Side-chain swaps in a minibinder for salicylate hydroxylase

This site on salicylate hydroxylase from Burkholderiales poses a mixed chemical problem. A helical stretch interleaves charged and greasy side chains, while nearby loops present leucine, isoleucine and proline among polar backbone groups. A binder has to cover the grease without stranding polar atoms away from water.

The target sequence is: MSIPTELRFEIDDLYTAYAHTLDEAKYQEWPEYFMDDALYRIVPRENHVRGLPIATMHCESKGMIQDRAYAVEELNMVQPRVLRHFISGLRIESAEGGRIKSGANFLVVQTLFERMTEIVMAGRYVDEIVRKDGRLLFQSRLCVYDSSLIPTSLVAPV

The starting minibinder, 91 residues long, is: SRTEKAIRMVLDMFRKELAALEYLVKEFRSKLTEEELEIAEERIRQLEELISQAEEMLDNGEDPDDIREVMRRIPNILYDLRELMKRVVGR

This is the structural model for those sequences.
């Protein structure tokens, strides 16, 4: 019935490790958090209501996630910056049939060279996690960010 | 190639961001000063030229390093236009 305490710590560790990997710009390691057939999506909360041309990210496999990581690393099309994830409010909704449904709030800030720290994105993760070879991996990660009228550049993943 | 696929992916993202910024300039036109409008339109024109050039080079199979060089300024121009529109929208 209840979620085992040990499982809760494992999921928290997954969220923490994921965020640290991205904050350290270790984009070659980012795809290793995902199952081979994983879904990774970033969607604005208001996108479908307003029909605005808002950038989204959509990966339908680990291969596509790897392609995105390669683009970020290889093309160097992002202004120099330091990213910082703040994750809170971990909720584990179920852990049945070998699938974990979980989520958390996220806040990502950036500090561009010689500029003040600013908010990049705030939203929540909506996740499905499975265990493979003793390790927790994302089967699906949906990043739902709170919408704004000003587009957010989504070169790097969140 | 993998590099060409990555370039296409990034150019598509630049196009989406440009389209969103063009929409904002139109929607908030009454809040822009004439000077701000001239700046915004100049940045939009620069972005269209650079993105279109890179897309054509990619379609023609040109050297990815040459395509990257054309693309090099796009992120800064997008950033500047976005910052302008943040100020306009926030008035």
């Amino acid at each position: 019935m209840s979620i085992p305490t040990e499982l809760r710590f494992e999921i928290d560790d997954l969220y923490t490790a994921y965020a640290h990997t991205l904050d350290e710009a270790k984009y070659q390691e980012w795809p290793e958090y995902f199952m081979d057939d994983a879904l990774y999506r970033i969607v604005p909360r208001e996108n479908h209501v307003r029909g605005l041309p808002i950038a989204t990210m959509h990966c339908e496999s680990k291969g596509m996630i790897q392609d995105r990581a390669y683009a970020v690393e290889e093309l160097n099309m992002v202004q120099p910056r330091v990213l910082r994830h703040f994750i809170s409010g971990l909720r584990i909704e179920s852990a049945e049939g070998g699938r974990i449904k979980s989520g958390a709030n996220f806040l990502v800030v950036q500090t561009l060279f010689e500029r003040m720290t600013e908010i990049v994105m705030a939203g929540r993760y909506v996740d499905e996690i499975v265990r493979k070879d003793g390790r927790l991996l994302f089967q699906s990660r949906l990043c739902v960010y709170d919408s704004s009228l000003i587009p957010t550049s989504l070169v790097a993943p969140v | 190639s993998r590099t060409e696929k990555a370039i296409r992916m990034v150019l598509d993202m630049f196009r989406k961001e440009l389209a969103a910024l063009e929409y904002l300039v139109k929607e908030f036109r009454s809040k822009l000063t004439e000077e701000e409008l001239e700046i915004a339109e100049e940045r939009i024109r620069q972005l269209e030229e650079l993105i279109s050039q890179a897309e054509e080079m990619l379609d023609n199979g040109e050297d990815p390093d040459d395509i990257r060089e054309v693309m090099r300024r796009i992120p800064n121009i997008l950033y500047d236009l976005r910052e302008l529109m943040k100020r306009v929208v926030g008035r």

All structures and binding effects here, however believable, are computed rather than measured. Each design makes one swap in the binder, starting from the running best.

Design 1. Problem: Is it true that swapping Lys5 to Arg would leave binding unaffected? Solution: No, predicted binding drops. In helix 1, lysine both rests against the target's Asp67 and forms a salt bridge with it. Arginine keeps the bridge but loses the packing, and binder Tyr79 leaves target Arg115. Matching the charge alone seems insufficient.

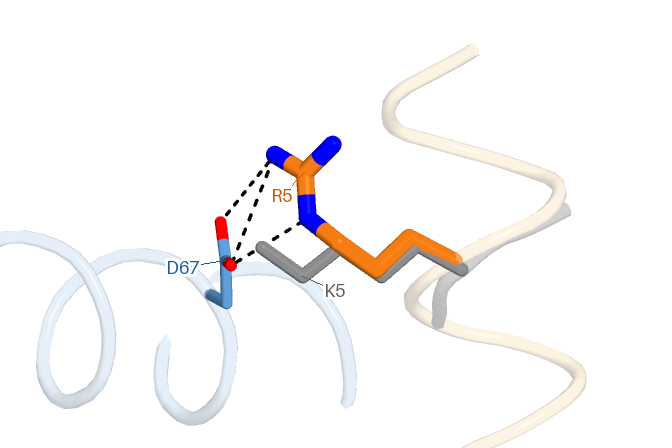
Lys5 to Arg beside target Asp67, with the old side chain gray, the new one orange and the target blue. Throughout, dashed lines are the polar contacts of just the one model drawn; some don't hold up in repeat predictions, and the text doesn't count them.

Design 2. Problem: Is binding diminished in the Arg82 to Ile variant? Solution: Yes, the prediction is weaker binding. This helix 3 position still touches the target's Ile150 and adds Ser153, but binder Phe28 and Tyr79 lose target Leu149 and Arg115, respectively. Those losses may outweigh the local gain.

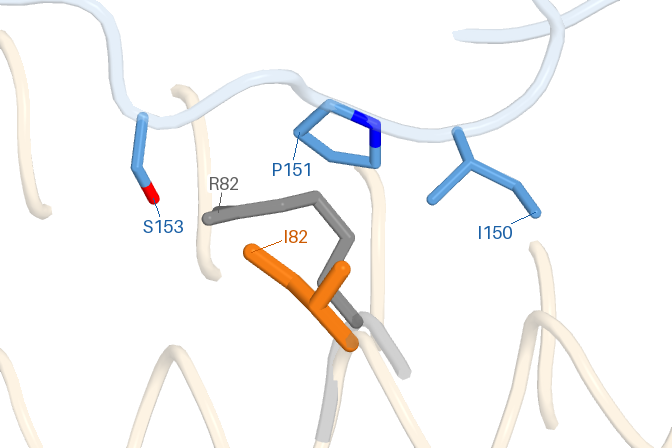
Arg82 to Ile, with target Ile150, Pro151 and Ser153.

Design 3. Problem: What's the binding verdict on Pro75 to Arg? Solution: Unfavorable, with weaker predicted binding. The compact helix 3 proline sits against target Met77, whereas arginine only grazes the target's Asn76, Val78 and Gln79. Binder Tyr79 also loses target Leu112 and Arg115, suggesting that a long, charged side chain fits poorly here.

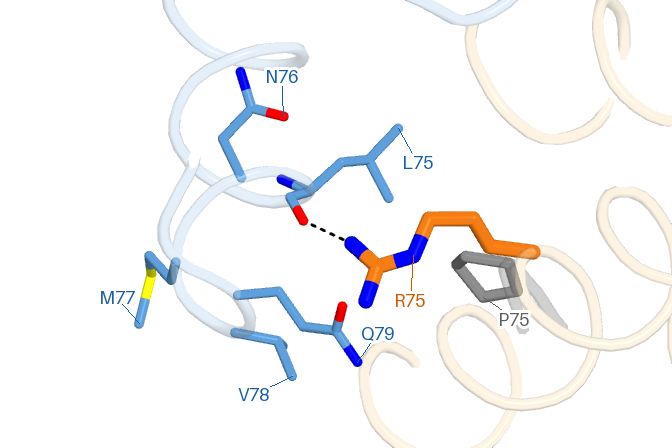
Pro75 to Arg, with the target stretch from Leu75 through Gln79.

Design 4. Problem: Can I order Lys16 to Ile without worrying about losing binding? Solution: No, binding is expected to drop. The helix 1 lysine hardly reaches the target, and isoleucine gains a greasy contact with target Leu154. However, binder Leu24 and Phe28 lose target Ile150 and Leu149, respectively, apparently a poor trade.

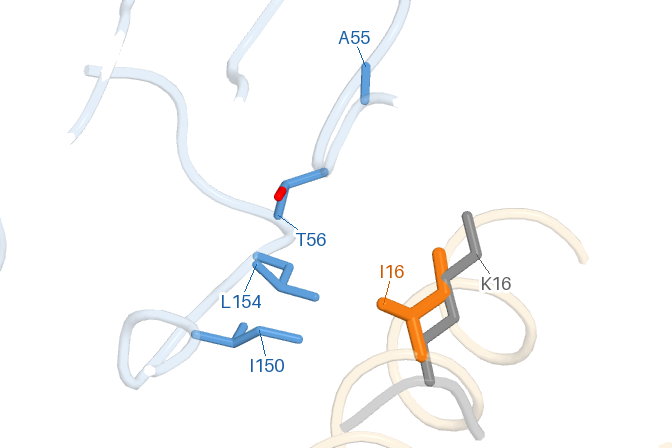
Lys16 to Ile, with target Ala55, Thr56, Ile150 and Leu154.

Design 5. Problem: Is Ala20 to Phe likely to make the binder stickier? Solution: No, it is modelled as less sticky. Alanine tucks helix 1 against the target's Pro53 and Pro151, while phenylalanine meets Leu149 instead. Binder Leu21 loses Pro151 and binder Phe28 loses Leu149, so the ring may displace its neighbours.

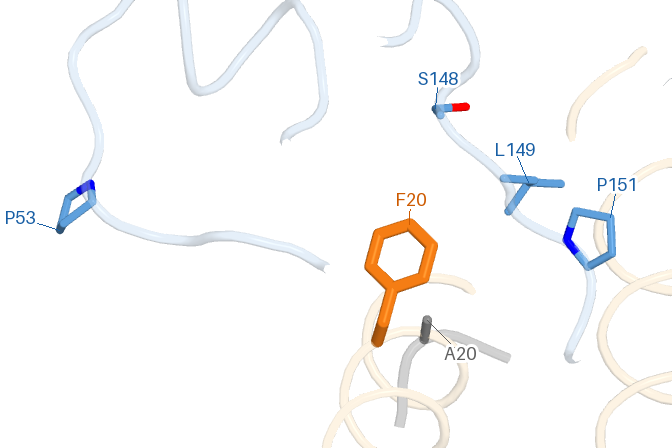
Ala20 to Phe, with target Pro53, Leu149 and Pro151.

Design 6. Problem: How does swapping Arg68 to Lys alter the interaction? Solution: It leaves predicted binding about the same. Lysine, in helix 3, stays against target Leu75 but gives up the salt bridge to target Glu74, which therefore seems dispensable in this setting. The swap is not carried forward.

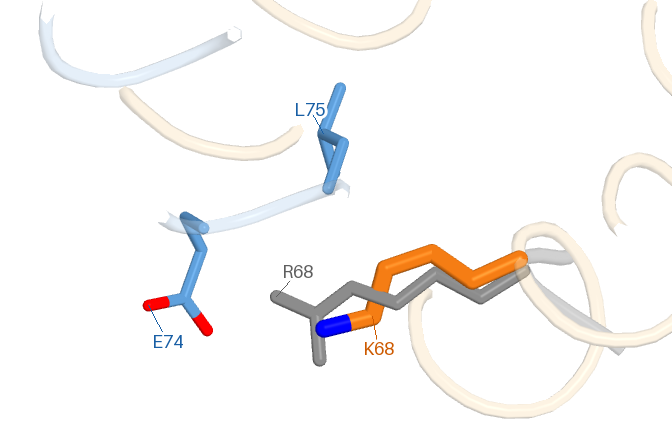
Binder Arg68 to Lys, with target Glu74 and Leu75.

Design 7. Problem: Is it true that Lys86 to Val would leave binding unaffected? Solution: No, computed binding falls. Lysine reaches from helix 3 to lie against target Ile150, while valine finds no lasting contact. Reach probably matters more than greasiness here, and a new hydrogen bond from binder Tyr79 to target Glu118 does not compensate.

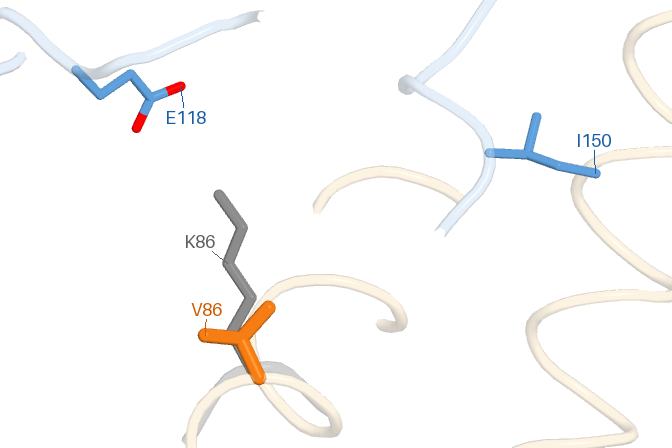
Lys86 to Val, with target Glu118 and Ile150.

Design 8. Problem: Is binding diminished in the Arg2 to Asp variant? Solution: No, predicted binding is enhanced, and this becomes the running best. Both side chains touch target Tyr70 from the start of helix 1, so the local contact does not explain the gain. Farther along, binder Phe14 meets target Leu154, binder Lys16 meets Ser153, and binder Glu17 hydrogen-bonds to Thr152, while some packing against target Pro151 and Val155 disappears. The helix may be settling differently against the loop.

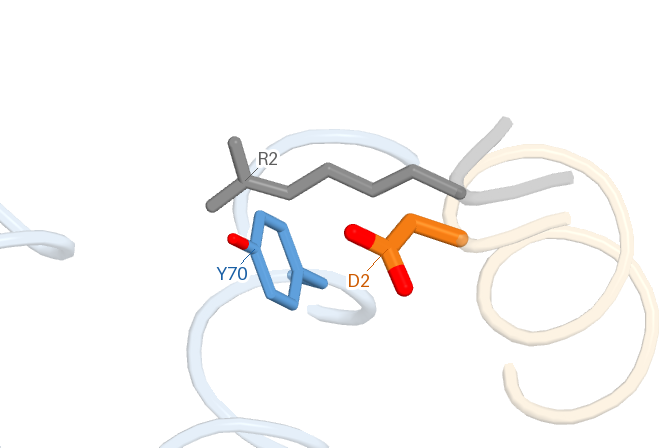
Arg2 to Asp beside target Tyr70, with the old binder laid onto the new pose.

Design 9. Problem: What's the binding verdict on Arg82 to His? Solution: Unfavorable, as modelled binding weakens. In the running best, arginine hydrogen-bonds to the backbone of target Ile150 and Pro151. Histidine keeps those bonds but shifts its packing from Ile150 to Pro151. Binder Glu17 also loses its bond to target Thr152, so the cost may be spread along the loop.

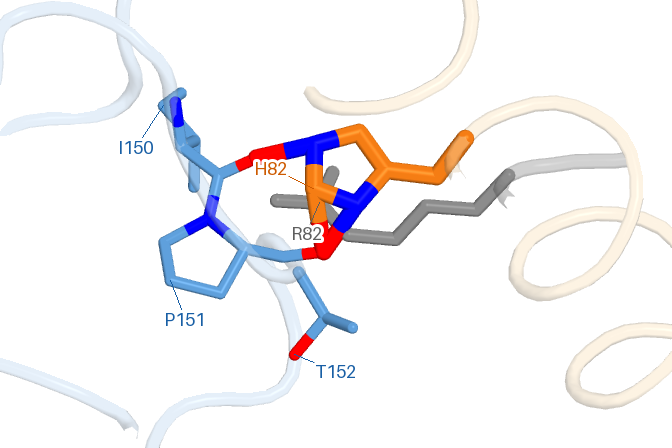
Arg82 to His, with target Ile150, Pro151 and Thr152.

Design 10. Problem: Can I order Arg68 to Tyr without risking binding? Solution: No, predicted binding drops sharply. Arginine now pairs with the target's Glu74 and lies along Met77 and Val78. Tyrosine touches and hydrogen-bonds to Glu74 but loses the other partners. Since lysine was tolerated without the salt bridge, the loss of greasy contact, flexibility or positive charge is a likelier cause.

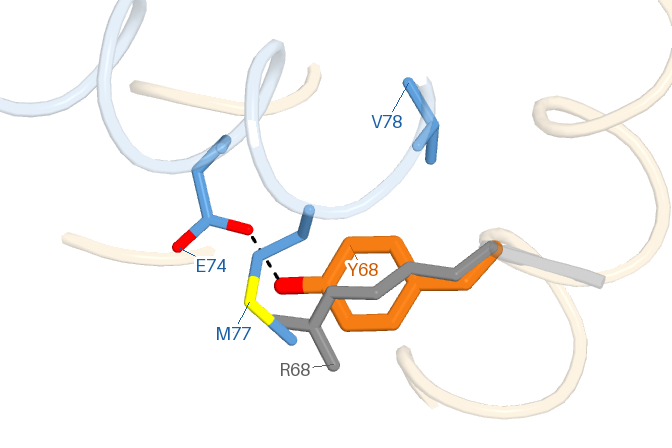
Binder Arg68 to Tyr, with target Glu74, Met77 and Val78.

Design 11. Problem: Is Val10 to Met likely to make the binder stickier? Solution: No, it is predicted to be far less sticky. Valine, in helix 1, nestles against the target's Ala71, Glu74 and Leu75. Methionine loses Ala71, as does neighbouring binder Met9, suggesting that the longer side chain props the helices apart.

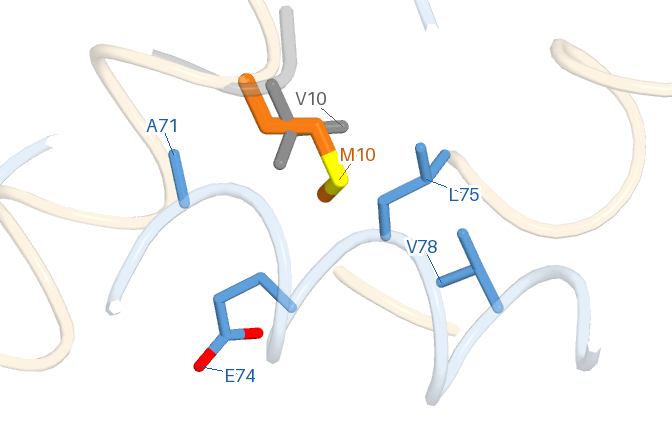
Val10 to Met, with target Ala71, Glu74, Leu75 and Val78.

Design 12. Problem: How does Asp80 to Ile alter the interaction? Solution: The computed interaction is diminished. Aspartate in helix 3 forms a salt bridge with target Arg115, whereas uncharged isoleucine has no consistent partner. Binder Arg82 also loses its bonds to the target backbone, which may add to the cost.

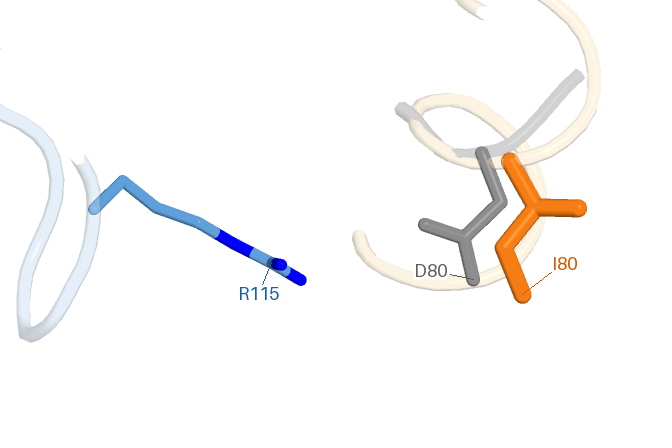
Asp80 to Ile, with target Arg115.

Design 13. Problem: Is it true that Arg82 to Tyr would leave binding unaffected? Solution: No, predicted binding falls steeply. Tyrosine merely brushes target Ile150 and Thr152, with none of arginine's hydrogen bonds to the loop backbone. Binder Met13 and Phe14 also lose target Leu154. Alongside isoleucine and histidine, this suggests that the site favors arginine's combination of reach, charge and hydrogen-bond donors.

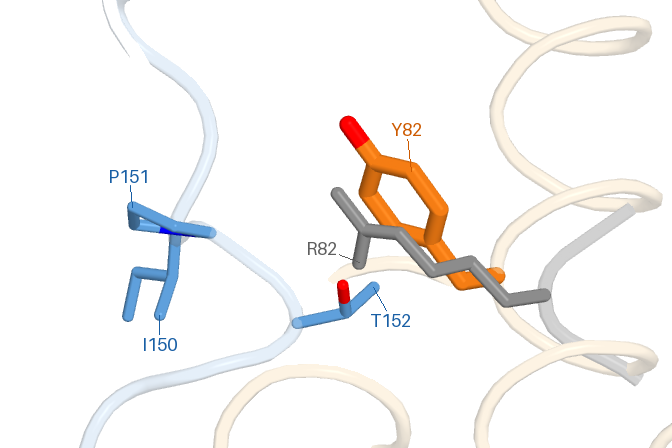
Arg82 to Tyr, with target Ile150, Pro151 and Thr152.

Design 14. Problem: Is binding diminished in the Ile7 to His variant? Solution: Yes, modelled binding is diminished. Histidine preserves this helix 1 contact with target Glu74 and even adds a hydrogen bond to it. But binder Lys16 and Glu17 let go of target Ser153 and Thr152, which may cost more than the new bond earns.

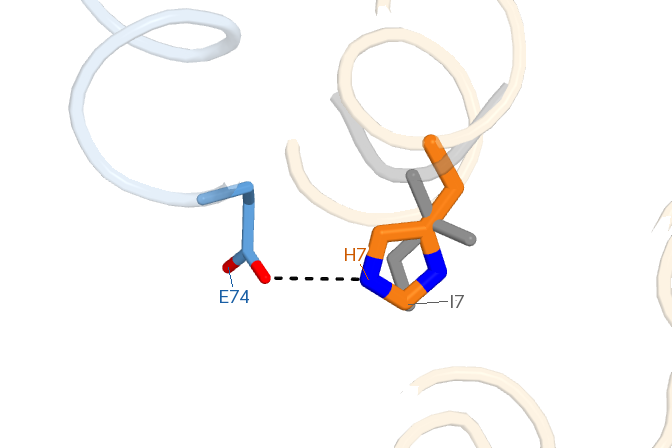
Ile7 to His, with target Glu74.

Design 15. Problem: What's the binding verdict on Glu17 to Tyr? Solution: Favorable, with stronger predicted binding, making this the running best. The helix 1 glutamate hydrogen-bonds to the target's Thr152 and Ser153. Tyrosine gives those up, keeps contact with target Leu154, adds Ile54 and Pro151, and hydrogen-bonds to the Pro151 backbone. Binder Lys16 also meets Ile54, while binder Ala20 and Tyr23 meet target Leu52. A ring with a polar tip plausibly suits the span between these greasy loops.

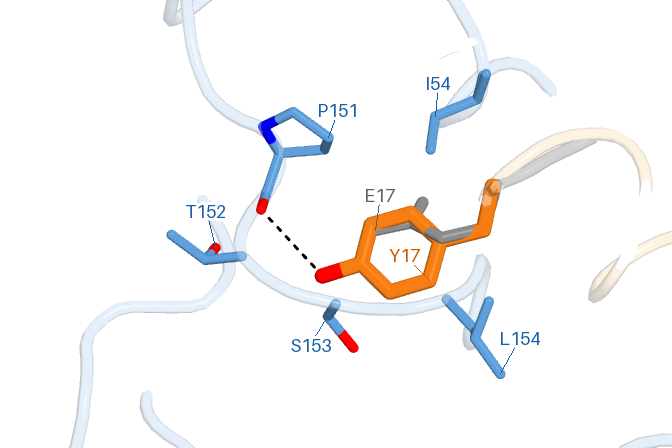
Glu17 to Tyr, with target Ile54 and Pro151 through Leu154.

Design 16. Problem: Can I order Pro75 to Ala without worrying about losing binding? Solution: Yes, binding is expected to hold steady. Alanine touches target Gln79 just as proline now does, consistent with a compact side chain being enough at this helix 3 position. With no clear gain, the running best keeps proline.

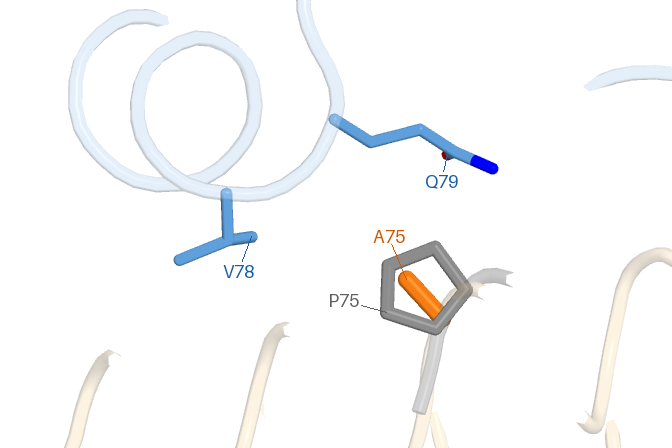
Pro75 to Ala, with target Val78 and Gln79.

The overall best is design 15, which carries Arg2 to Asp and Glu17 to Tyr. It is predicted to bind far better than the start, with a confidently modelled interface.

Its sequence is: SDTEKAIRMVLDMFRKYLAALEYLVKEFRSKLTEEELEIAEERIRQLEELISQAEEMLDNGEDPDDIREVMRRIPNILYDLRELMKRVVGR

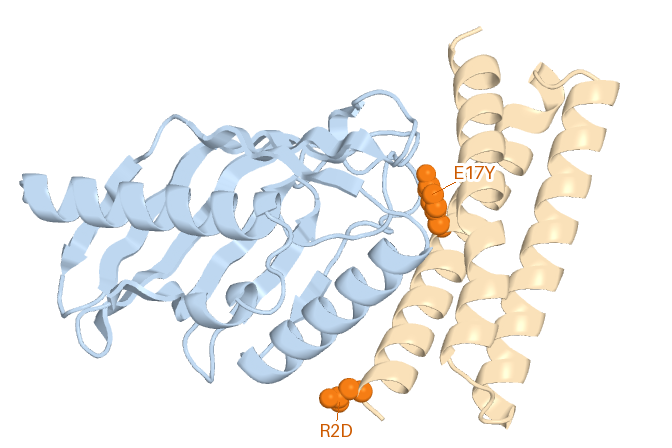
The final complex, with the target pale blue, the binder pale orange, and the swapped Asp2 and Tyr17 side chains as orange spheres.

So what does this target want? On binder helix 1, the predictions favor compact Val10 against the target helix, Lys5 paired with target Asp67, greasy Ile7 and small Ala20. They favor Tyr17 spanning target Ile54 and Pro151, and aspartate over arginine at binder position 2, though the reason for the latter is uncertain.

On binder helix 3, they favor Arg82, which in the final complex touches the target's Ile150, bonds to the Thr152 backbone and pairs with Glu118. Binder position 68 suits a long, positive side chain, 75 a compact one, 80 aspartate over isoleucine, and 86 the reach of lysine.

The predictions argue against extra bulk at binder positions 10, 20 and 75, and especially against methionine at 10 or tyrosine at 68 or 82. They also caution against chasing one new contact, as with isoleucine at 16 or histidine at 7, when other binder residues lose their hold on the target's loops.